Student: The target is a Knr4/Smi1-like domain-containing protein from Roseibacillus persicicus: MPEVPEDMGIELAEFGTYPKEVLEKLNLPEQDLRILREVGFPTESAPFLSFSHNVGEALILFSELNPGAGDEFECYKYFGHNGTGDPICIDERDGSIVSLDHESGMTRRLYNSSLTQFAETLCLLAEAMHGGTNLDFMNELLKIDEPAAGETAIWATEHSQVI

The starting minibinder is: SEEVEELFYNAKSLMLLFIYIANKLEEAGEEELLERAERIFARRLIRIIERLIPIITDPEDREEAEEILEEAEEEPTPAVLFSAIRRVKRIAQ

Computed backbone of the complex, before any changes:
Amino acid sequence: MPEVPEDMGIELAEFGTYPKEVLEKLNLPEQDLRILREVGFPTESAPFLSFSHNVGEALILFSELNPGAGDEFECYKYFGHNGTGDPICIDERDGSIVSLDHESGMTRRLYNSSLTQFAETLCLLAEAMHGGTNLDFMNELLKIDEPAAGETAIWATEHSQVI
Amino acid sequence: SEEVEELFYNAKSLMLLFIYIANKLEEAGEEELLERAERIFARRLIRIIERLIPIITDPEDREEAEEILEEAEEEPTPAVLFSAIRRVKRIAQ
């Protein structure tokens, strides 16, 4: 964990790591688990993303949080939501980060192929928003995660909301 | 190399933490503290580039990486330094 001077007035306990007992139930590669264990995720990030850290919600099975969901949702761990209110989940079948589009009957839409690539994409977006560079976000995303950079991918639309 | 990947993992970690801190400071209207946080995190990201450069063995590649760092240090913000780290990482691979 990087050190931050105390004079910034921020309580690091609000930075978003996850309890060990929650992480033990995840079926993810060690690389991805390491991020959740050692670093965590911010509670909010561009573009209008929110990541839950609430006990009993964060990284809990989506169908436990949404009784009545069909068996096809037994593979999703709840991670947060986007600006339209769609759940963002980890798909434990392949480790991908997805949204479940509530306006289309919870249709699965890809954010990234893995949690590590998703974290890198958030860093890339922060770079694009704050660096004053002529960064081509979608071209750089293609290098990080080709499936995430598709013309119909969520990032194709959402990055334009903040860049 | 494993060392390059570990250094890049550290850069991503710093950026994620910076995103969190920046959001909190922006919500609070703390513009002066945000600017200070930007300087602190930029300095820590510079340390990562400084550790990446010695890994590069080709003299022309190392010179290119040093020029990237010098350019980034003209206005060192976390975004500028993270961009520089990504460029140096590509050289080091």
């Amino acid at each position: 964990m990087p050190e931050v001077p105390e004079d910034m007035g921020i309580e690091l306990a609000e930075f978003g790591t996850y309890p060990k007992e929650v992480l033990e139930k995840l079926n993810l590669p060690e690389q991805d688990l390491r991020i959740l264990r050692e670093v965590g995720f911010p509670t909010e990030s561009a573009p209008f993303l929110s990541f839950s850290h609430n006990v009993g919600e964060a990284l809990i099975l989506f169908s436990e949080l949404n009784p009545g969901a069909g068996d096809e949702f037994e593979c999703y761990k709840y991670f947060g939501h986007n600006g339209t209110g769609d759940p963002i989940c980890i798909d434990e079948r392949d480790g991908s980060i997805v949204s479940l589009d509530h306006e289309s009957g919870m249709t699965r839409r890809l954010y990234n192929s893995s949690l590590t690539q998703f974290a890198e994409t958030l860093c890339l977006l922060a770079e694009a928003m704050h660096g004053g560079t002529n960064l081509d976000f979608m071209n750089e995303l293609l290098k990080i995660d080709e499936p995430a950079a598709g013309e119909t991918a969520i990032w194709a639309t959402e990055h334009s909301q903040v860049i | 190399s494993e060392e390059v990947e570990e250094l890049f993992y550290n850069a991503k970690s710093l950026m994620l933490l910076f995103i969190y801190i920046a959001n909190k400071l922006e919500e609070a209207g703390e513009e002066e503290l945000l600017e200070r946080a930007e300087r602190i995190f930029a300095r820590r990201l510079i340390r990562i580039i400084e550790r990446l450069i010695p890994i590069i063995t080709d003299p022309e590649d190392r010179e290119e990486a040093e020029e990237i760092l010098e350019e980034a240090e003209e206005e060192p913000t976390p975004a500028v330094l993270f961009s520089a780290i990504r460029r140096v990482k590509r050289i080091a691979q």

Where do they meet?

Tutor: Every structure and outcome here is predicted, not measured. Binder helix 1 lies across the target's V39, P42 and C123, helix 2 meets its N-terminal stretch around M8, and helix 4 faces its acidic E127 and E140.

Student: True or false: N23S in the binder changes binding very little.

Tutor: False; predicted binding deteriorates. N23, in helix 1, hydrogen-bonds to the backbone of target E44. Serine, probably too short to reach, makes no lasting contact.

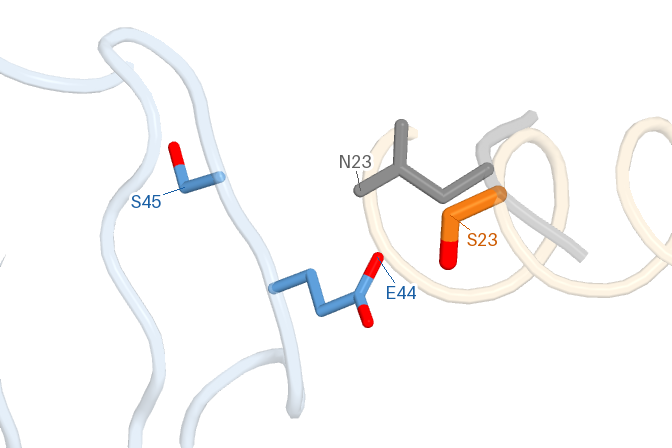
N23S beside target E44 and S45, with the old side chain gray, the new one orange and target residues blue. In every panel, a dashed line is a polar contact in that particular model; the text goes by what most predictions agree on, which may be fewer bonds.

Student: Does the R86K variant hold on as well?

Tutor: No, it is predicted to hold on far less well. In helix 4, R86 forms salt bridges with target E127 and E140; with lysine, no reliable binding pose emerges. The charge is unchanged, so arginine's reach and broad, forked tip probably matter.

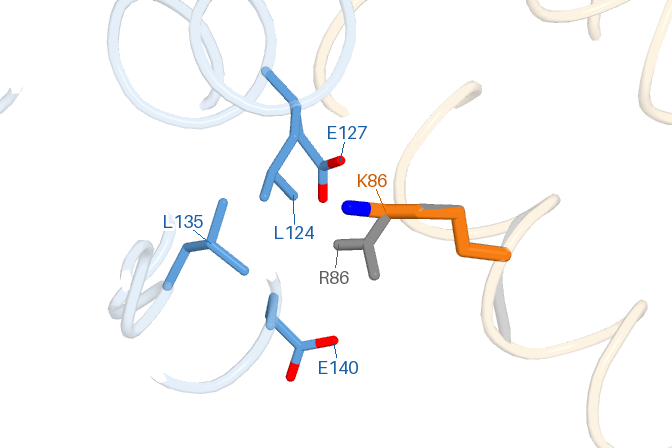
R86K overlaid on the earlier pose, with target L124, E127, L135 and E140.

Student: Is F82W a neutral change?

Tutor: No, it is predicted to be beneficial and becomes the running best. Both rings rest against target C123 and E127 from helix 4, but the larger tryptophan may fit more snugly. Binder L16 also trades target C123 for P42 and A119, and binder R86 gains target L124.

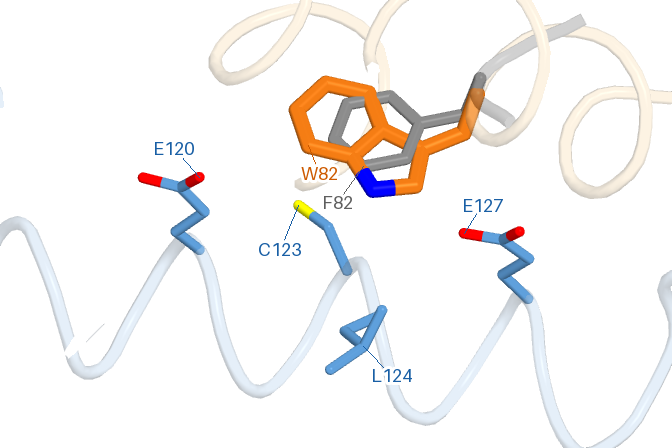
F82W with target E120, C123, L124 and E127.

Student: Is binding impaired by N23R?

Tutor: Yes, severely in the prediction. Asparagine's hydrogen bond to target E44 is gone, and no dependable complex forms, although arginine's charge would seem to suit that glutamate.

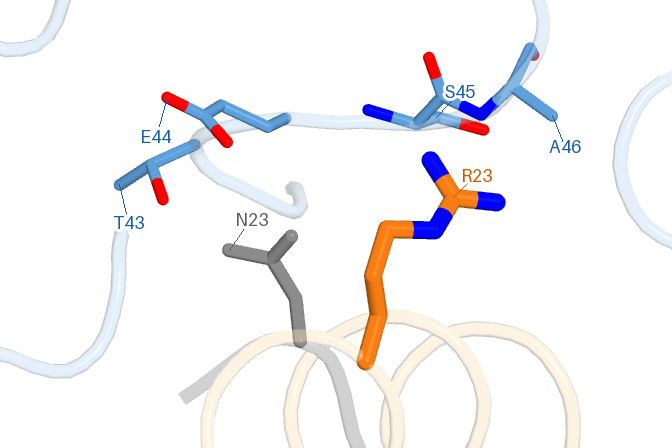
N23R overlaid on the earlier pose, with target T43, E44, S45 and A46.

Student: If Y9F, N23R and I46R were made together, would binding suffer?

Tutor: Yes, predicted binding would suffer. In helix 1, F9 loses tyrosine's hydrogen bonds to target R34 and E38 but lies against R34, I35 and V39. Position 46, in helix 2, stays clear of the target. R23 now forms a salt bridge with target E44, so arginine can fit here, but the trio still trails the running best.

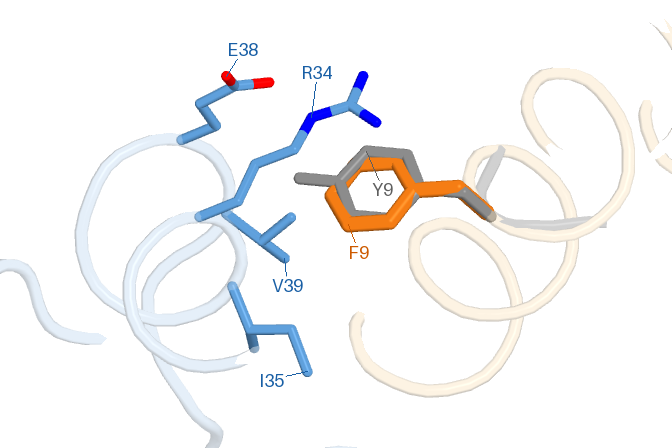
Y9F with target R34, I35, E38 and V39.

Student: True or false: L16T, N23H and L25V together change binding very little.

Tutor: False; predicted binding deteriorates sharply, leaving no credible pose. All three lie in helix 1. L16 had nestled against target V39, P42 and A119, N23 had bonded to E44, and L25 had no stable contact. A smaller, polar residue at 16 is a plausible cause, but the effects cannot be separated.

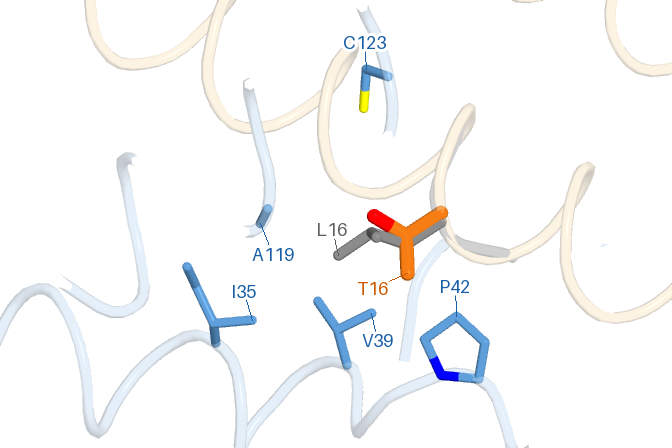
L16T overlaid on the earlier pose, with target I35, V39, P42, A119 and C123.

Student: Does the T77I variant hold on as well?

Tutor: No, far less well by prediction. This loop threonine has no regular target contact, and isoleucine merely grazes target H130, which explains little. Perhaps threonine's hydroxyl stabilizes the start of helix 4.

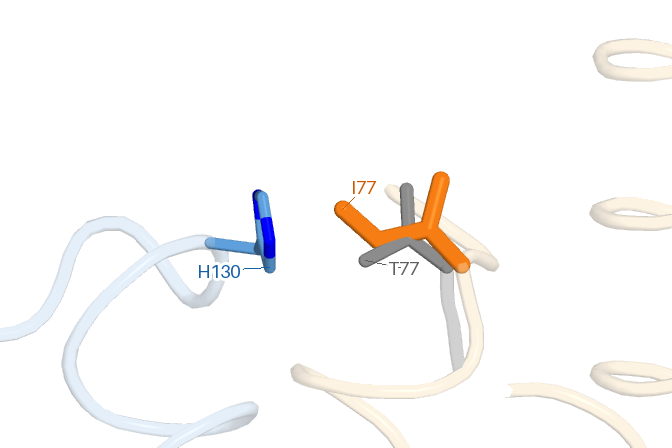
T77I with target H130.

Student: Is L16E neutral?

Tutor: No, it is predicted to be highly detrimental, and no pose can be trusted. Leucine's patch on the target, V39, P42 and A119, is nonpolar, so a glutamate there would probably lose its water without finding a partner.

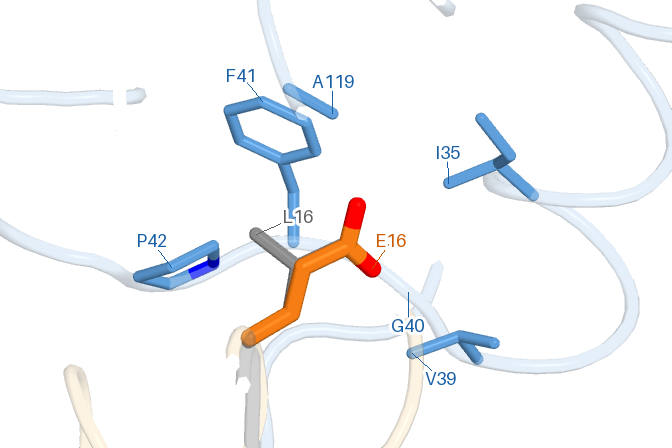
L16E overlaid on the earlier pose, with target I35, V39, G40, F41, P42 and A119.

Student: Is binding impaired by A37R?

Tutor: Yes, heavily in the prediction. In helix 2, alanine brushes target M8, whereas arginine presses against it. More contact need not help: a bulky, charged group may sit poorly beside methionine.

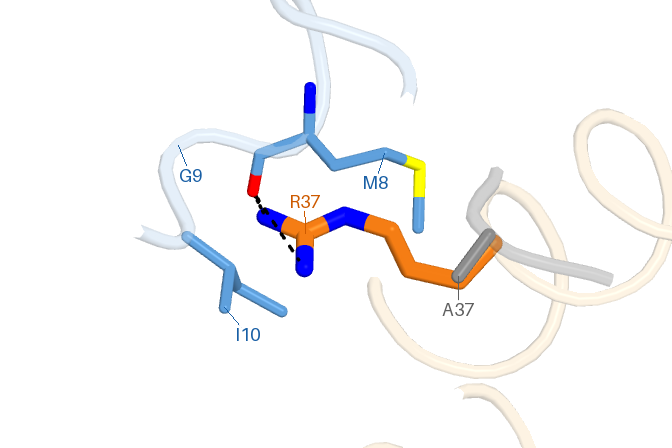
A37R with target M8, G9 and I10.

Student: If R44K, W82F and S83R were made, would binding suffer?

Tutor: Yes, greatly, as modelled. K44, in helix 2, loses the salt bridge to target E3. F82 keeps target C123 but loses E127, while neighboring R83 touches E127 without serine's hydrogen bond. Undoing the tryptophan probably contributes, though any of the three could.

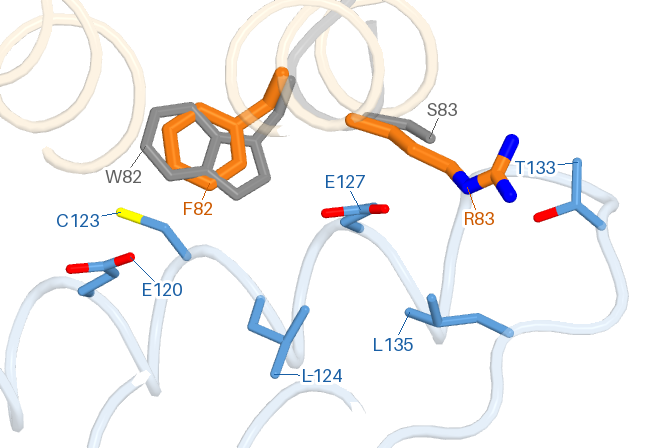
W82F and S83R with target E120, C123, L124, E127, T133 and L135.

Student: True or false: M15R changes binding very little.

Tutor: False; predicted binding falls steeply, with no convincing complex. From helix 1, methionine covers target C123, a spot that probably needs an uncharged partner despite the glutamate nearby.

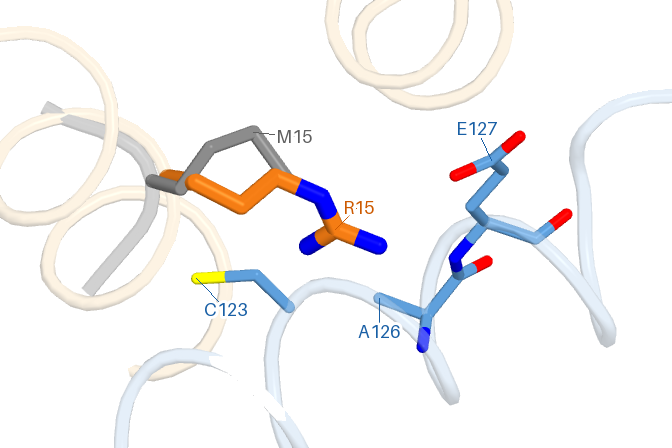
M15R overlaid on the earlier pose, with target C123, A126 and E127.

Student: Does the K12I variant hold on as well?

Tutor: Yes, and it is predicted to hold far better, becoming the running best. In helix 1, lysine leaned on target E120 without a salt bridge. Isoleucine lightly touches target T116, A119, E120 and C123. Such faint contacts hardly explain the gain; removing a partly buried charge might.

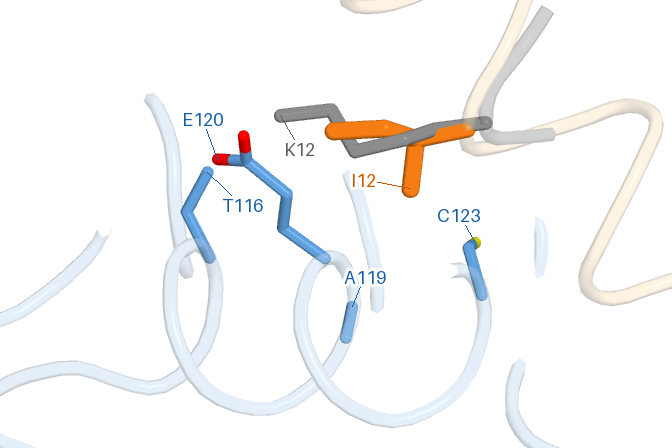
K12I with target T116, A119, E120 and C123.

Student: Are F8M, K24R and F41H neutral together?

Tutor: No, they are predicted to be detrimental. In helix 1, position 8 loosens against target E120, and position 24 swaps glancing contacts with target I10 and T43 for one with E14. In helix 2, position 41 loses its slight touch on target V4. No single substitution can be blamed.

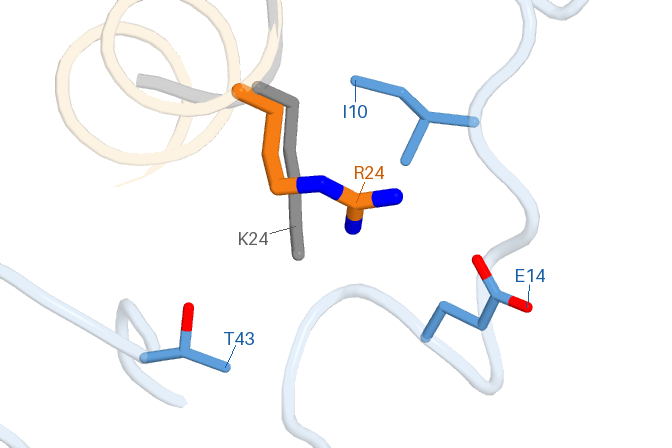
K24R with target I10, E14 and T43.

Student: Is binding impaired by E27Q, V80Y and R86H?

Tutor: Yes, the predicted loss is large. Q27, in helix 1, replaces a like-charge pairing with a hydrogen bond to target E44, and Y80, in helix 4, makes fuller contact with target G131. But H86 loses the salt bridges to target E127 and E140. Given R86K, that loss is the likeliest cause.

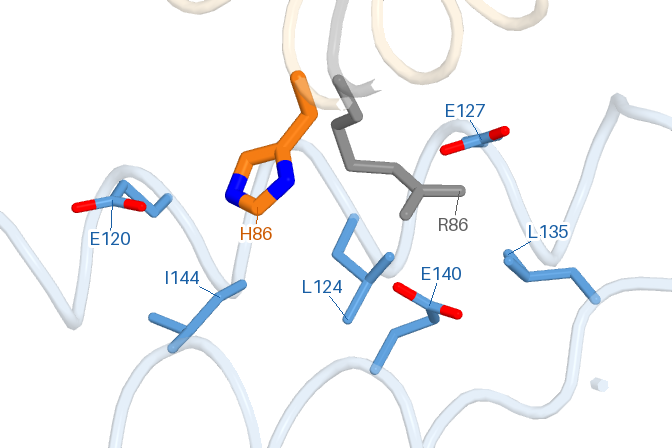
R86H with target E120, L124, E127, L135, E140 and I144.

Student: If F8A, L25M and R44P were made, would binding suffer?

Tutor: No, predicted binding would hold about steady, and the running best stays. A8 loses target E120, M25 meets target I10 as leucine does in this design, and P44 drops a faint contact with target E3. These positions may be tolerant, or a new salt bridge from binder K89 to target E120 may compensate.

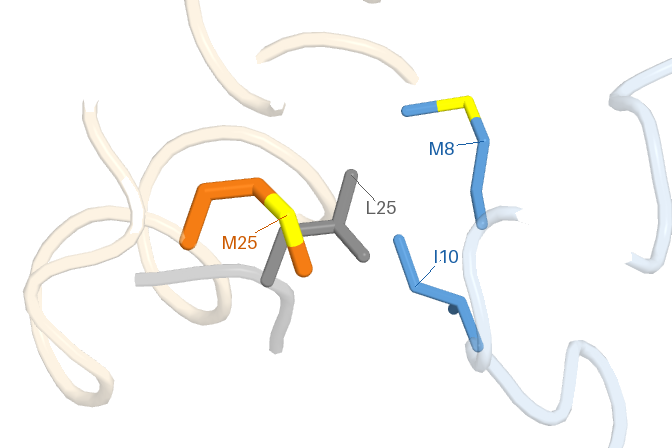
L25M with target M8 and I10.

Student: True or false: L16A changes binding very little.

Tutor: False; predicted binding deteriorates drastically, with no reliable pose. Leucine here fills the space by target F41, P42 and A119. Alanine is nonpolar but much smaller, so this spot seems to need bulk too.

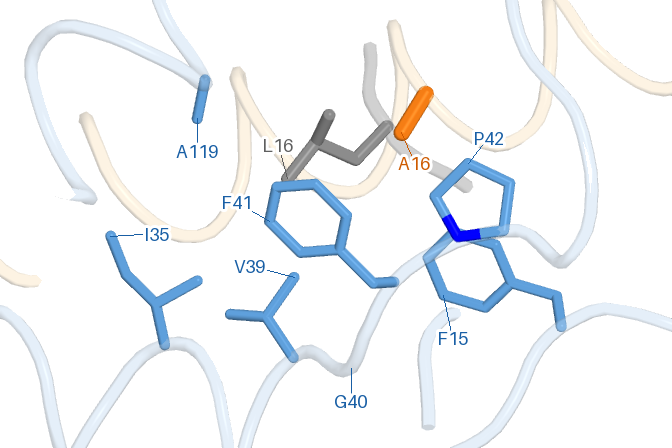
L16A overlaid on the earlier pose, with target F15, I35, V39, G40, F41, P42 and A119.

Student: Does the variant with Y9F, F41M and A79P hold on as well?

Tutor: Yes, and even better in the prediction, so it becomes the running best. F9 gives up the hydrogen bonds to target R34 and E38, keeps touching R34 and I35, and adds V39. M41 skims target V4 as before. P79, early in helix 4, keeps target H130 and adds A126. Added nonpolar contact may be the reason, but Y9F also appeared in a weaker variant, so the credit stays with the group.

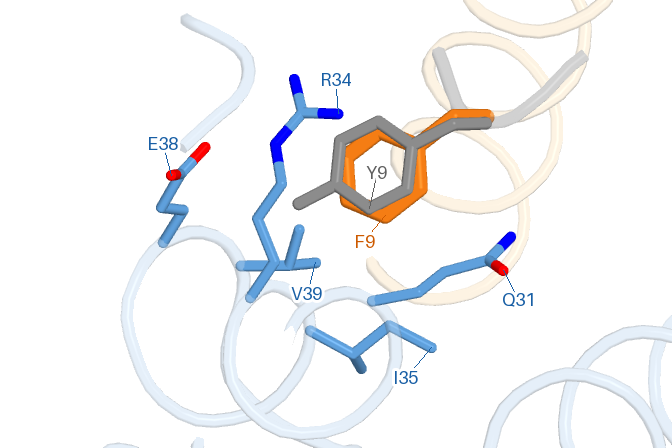
Y9F with target Q31, R34, I35, E38 and V39.

Student: Which design is best overall?

Tutor: That last variant, predicted to bind far better than the start. It carries Y9F, K12I, F41M, A79P and F82W: SEEVEELFFNAISLMLLFIYIANKLEEAGEEELLERAERIMARRLIRIIERLIPIITDPEDREEAEEILEEAEEEPTPPVLWSAIRRVKRIAQ

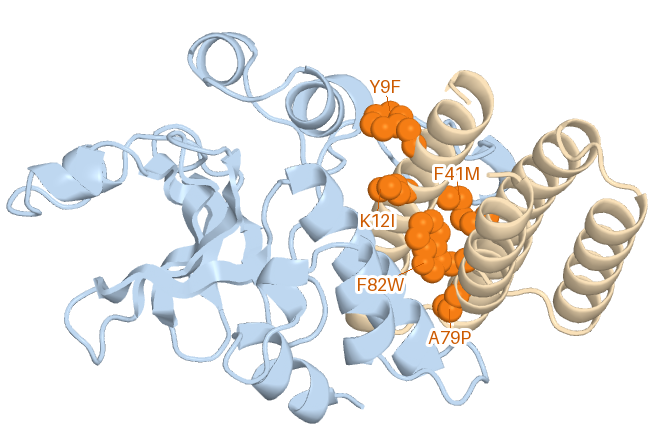
The whole final complex, with the target pale blue, the binder pale orange and side chains differing from the start as orange spheres.

Student: So what does this target want from a binder?

Tutor: The predictions favor a nonpolar face on helix 1: leucine at 16 against target P42 and A119, methionine at 15 over target C123, and isoleucine rather than lysine at 12. At its edge, they favor asparagine at 23, bonding to target E44. On helix 4, they favor tryptophan at 82 against target C123 and E127, and arginine at 86 bridging target E127 and E140. F9, M41 and P79 are supported only as a set.

They argue against charge at binder positions 15 and 16, shrinking L16, putting arginine at 37, replacing T77 with isoleucine, or exchanging R86 even for lysine.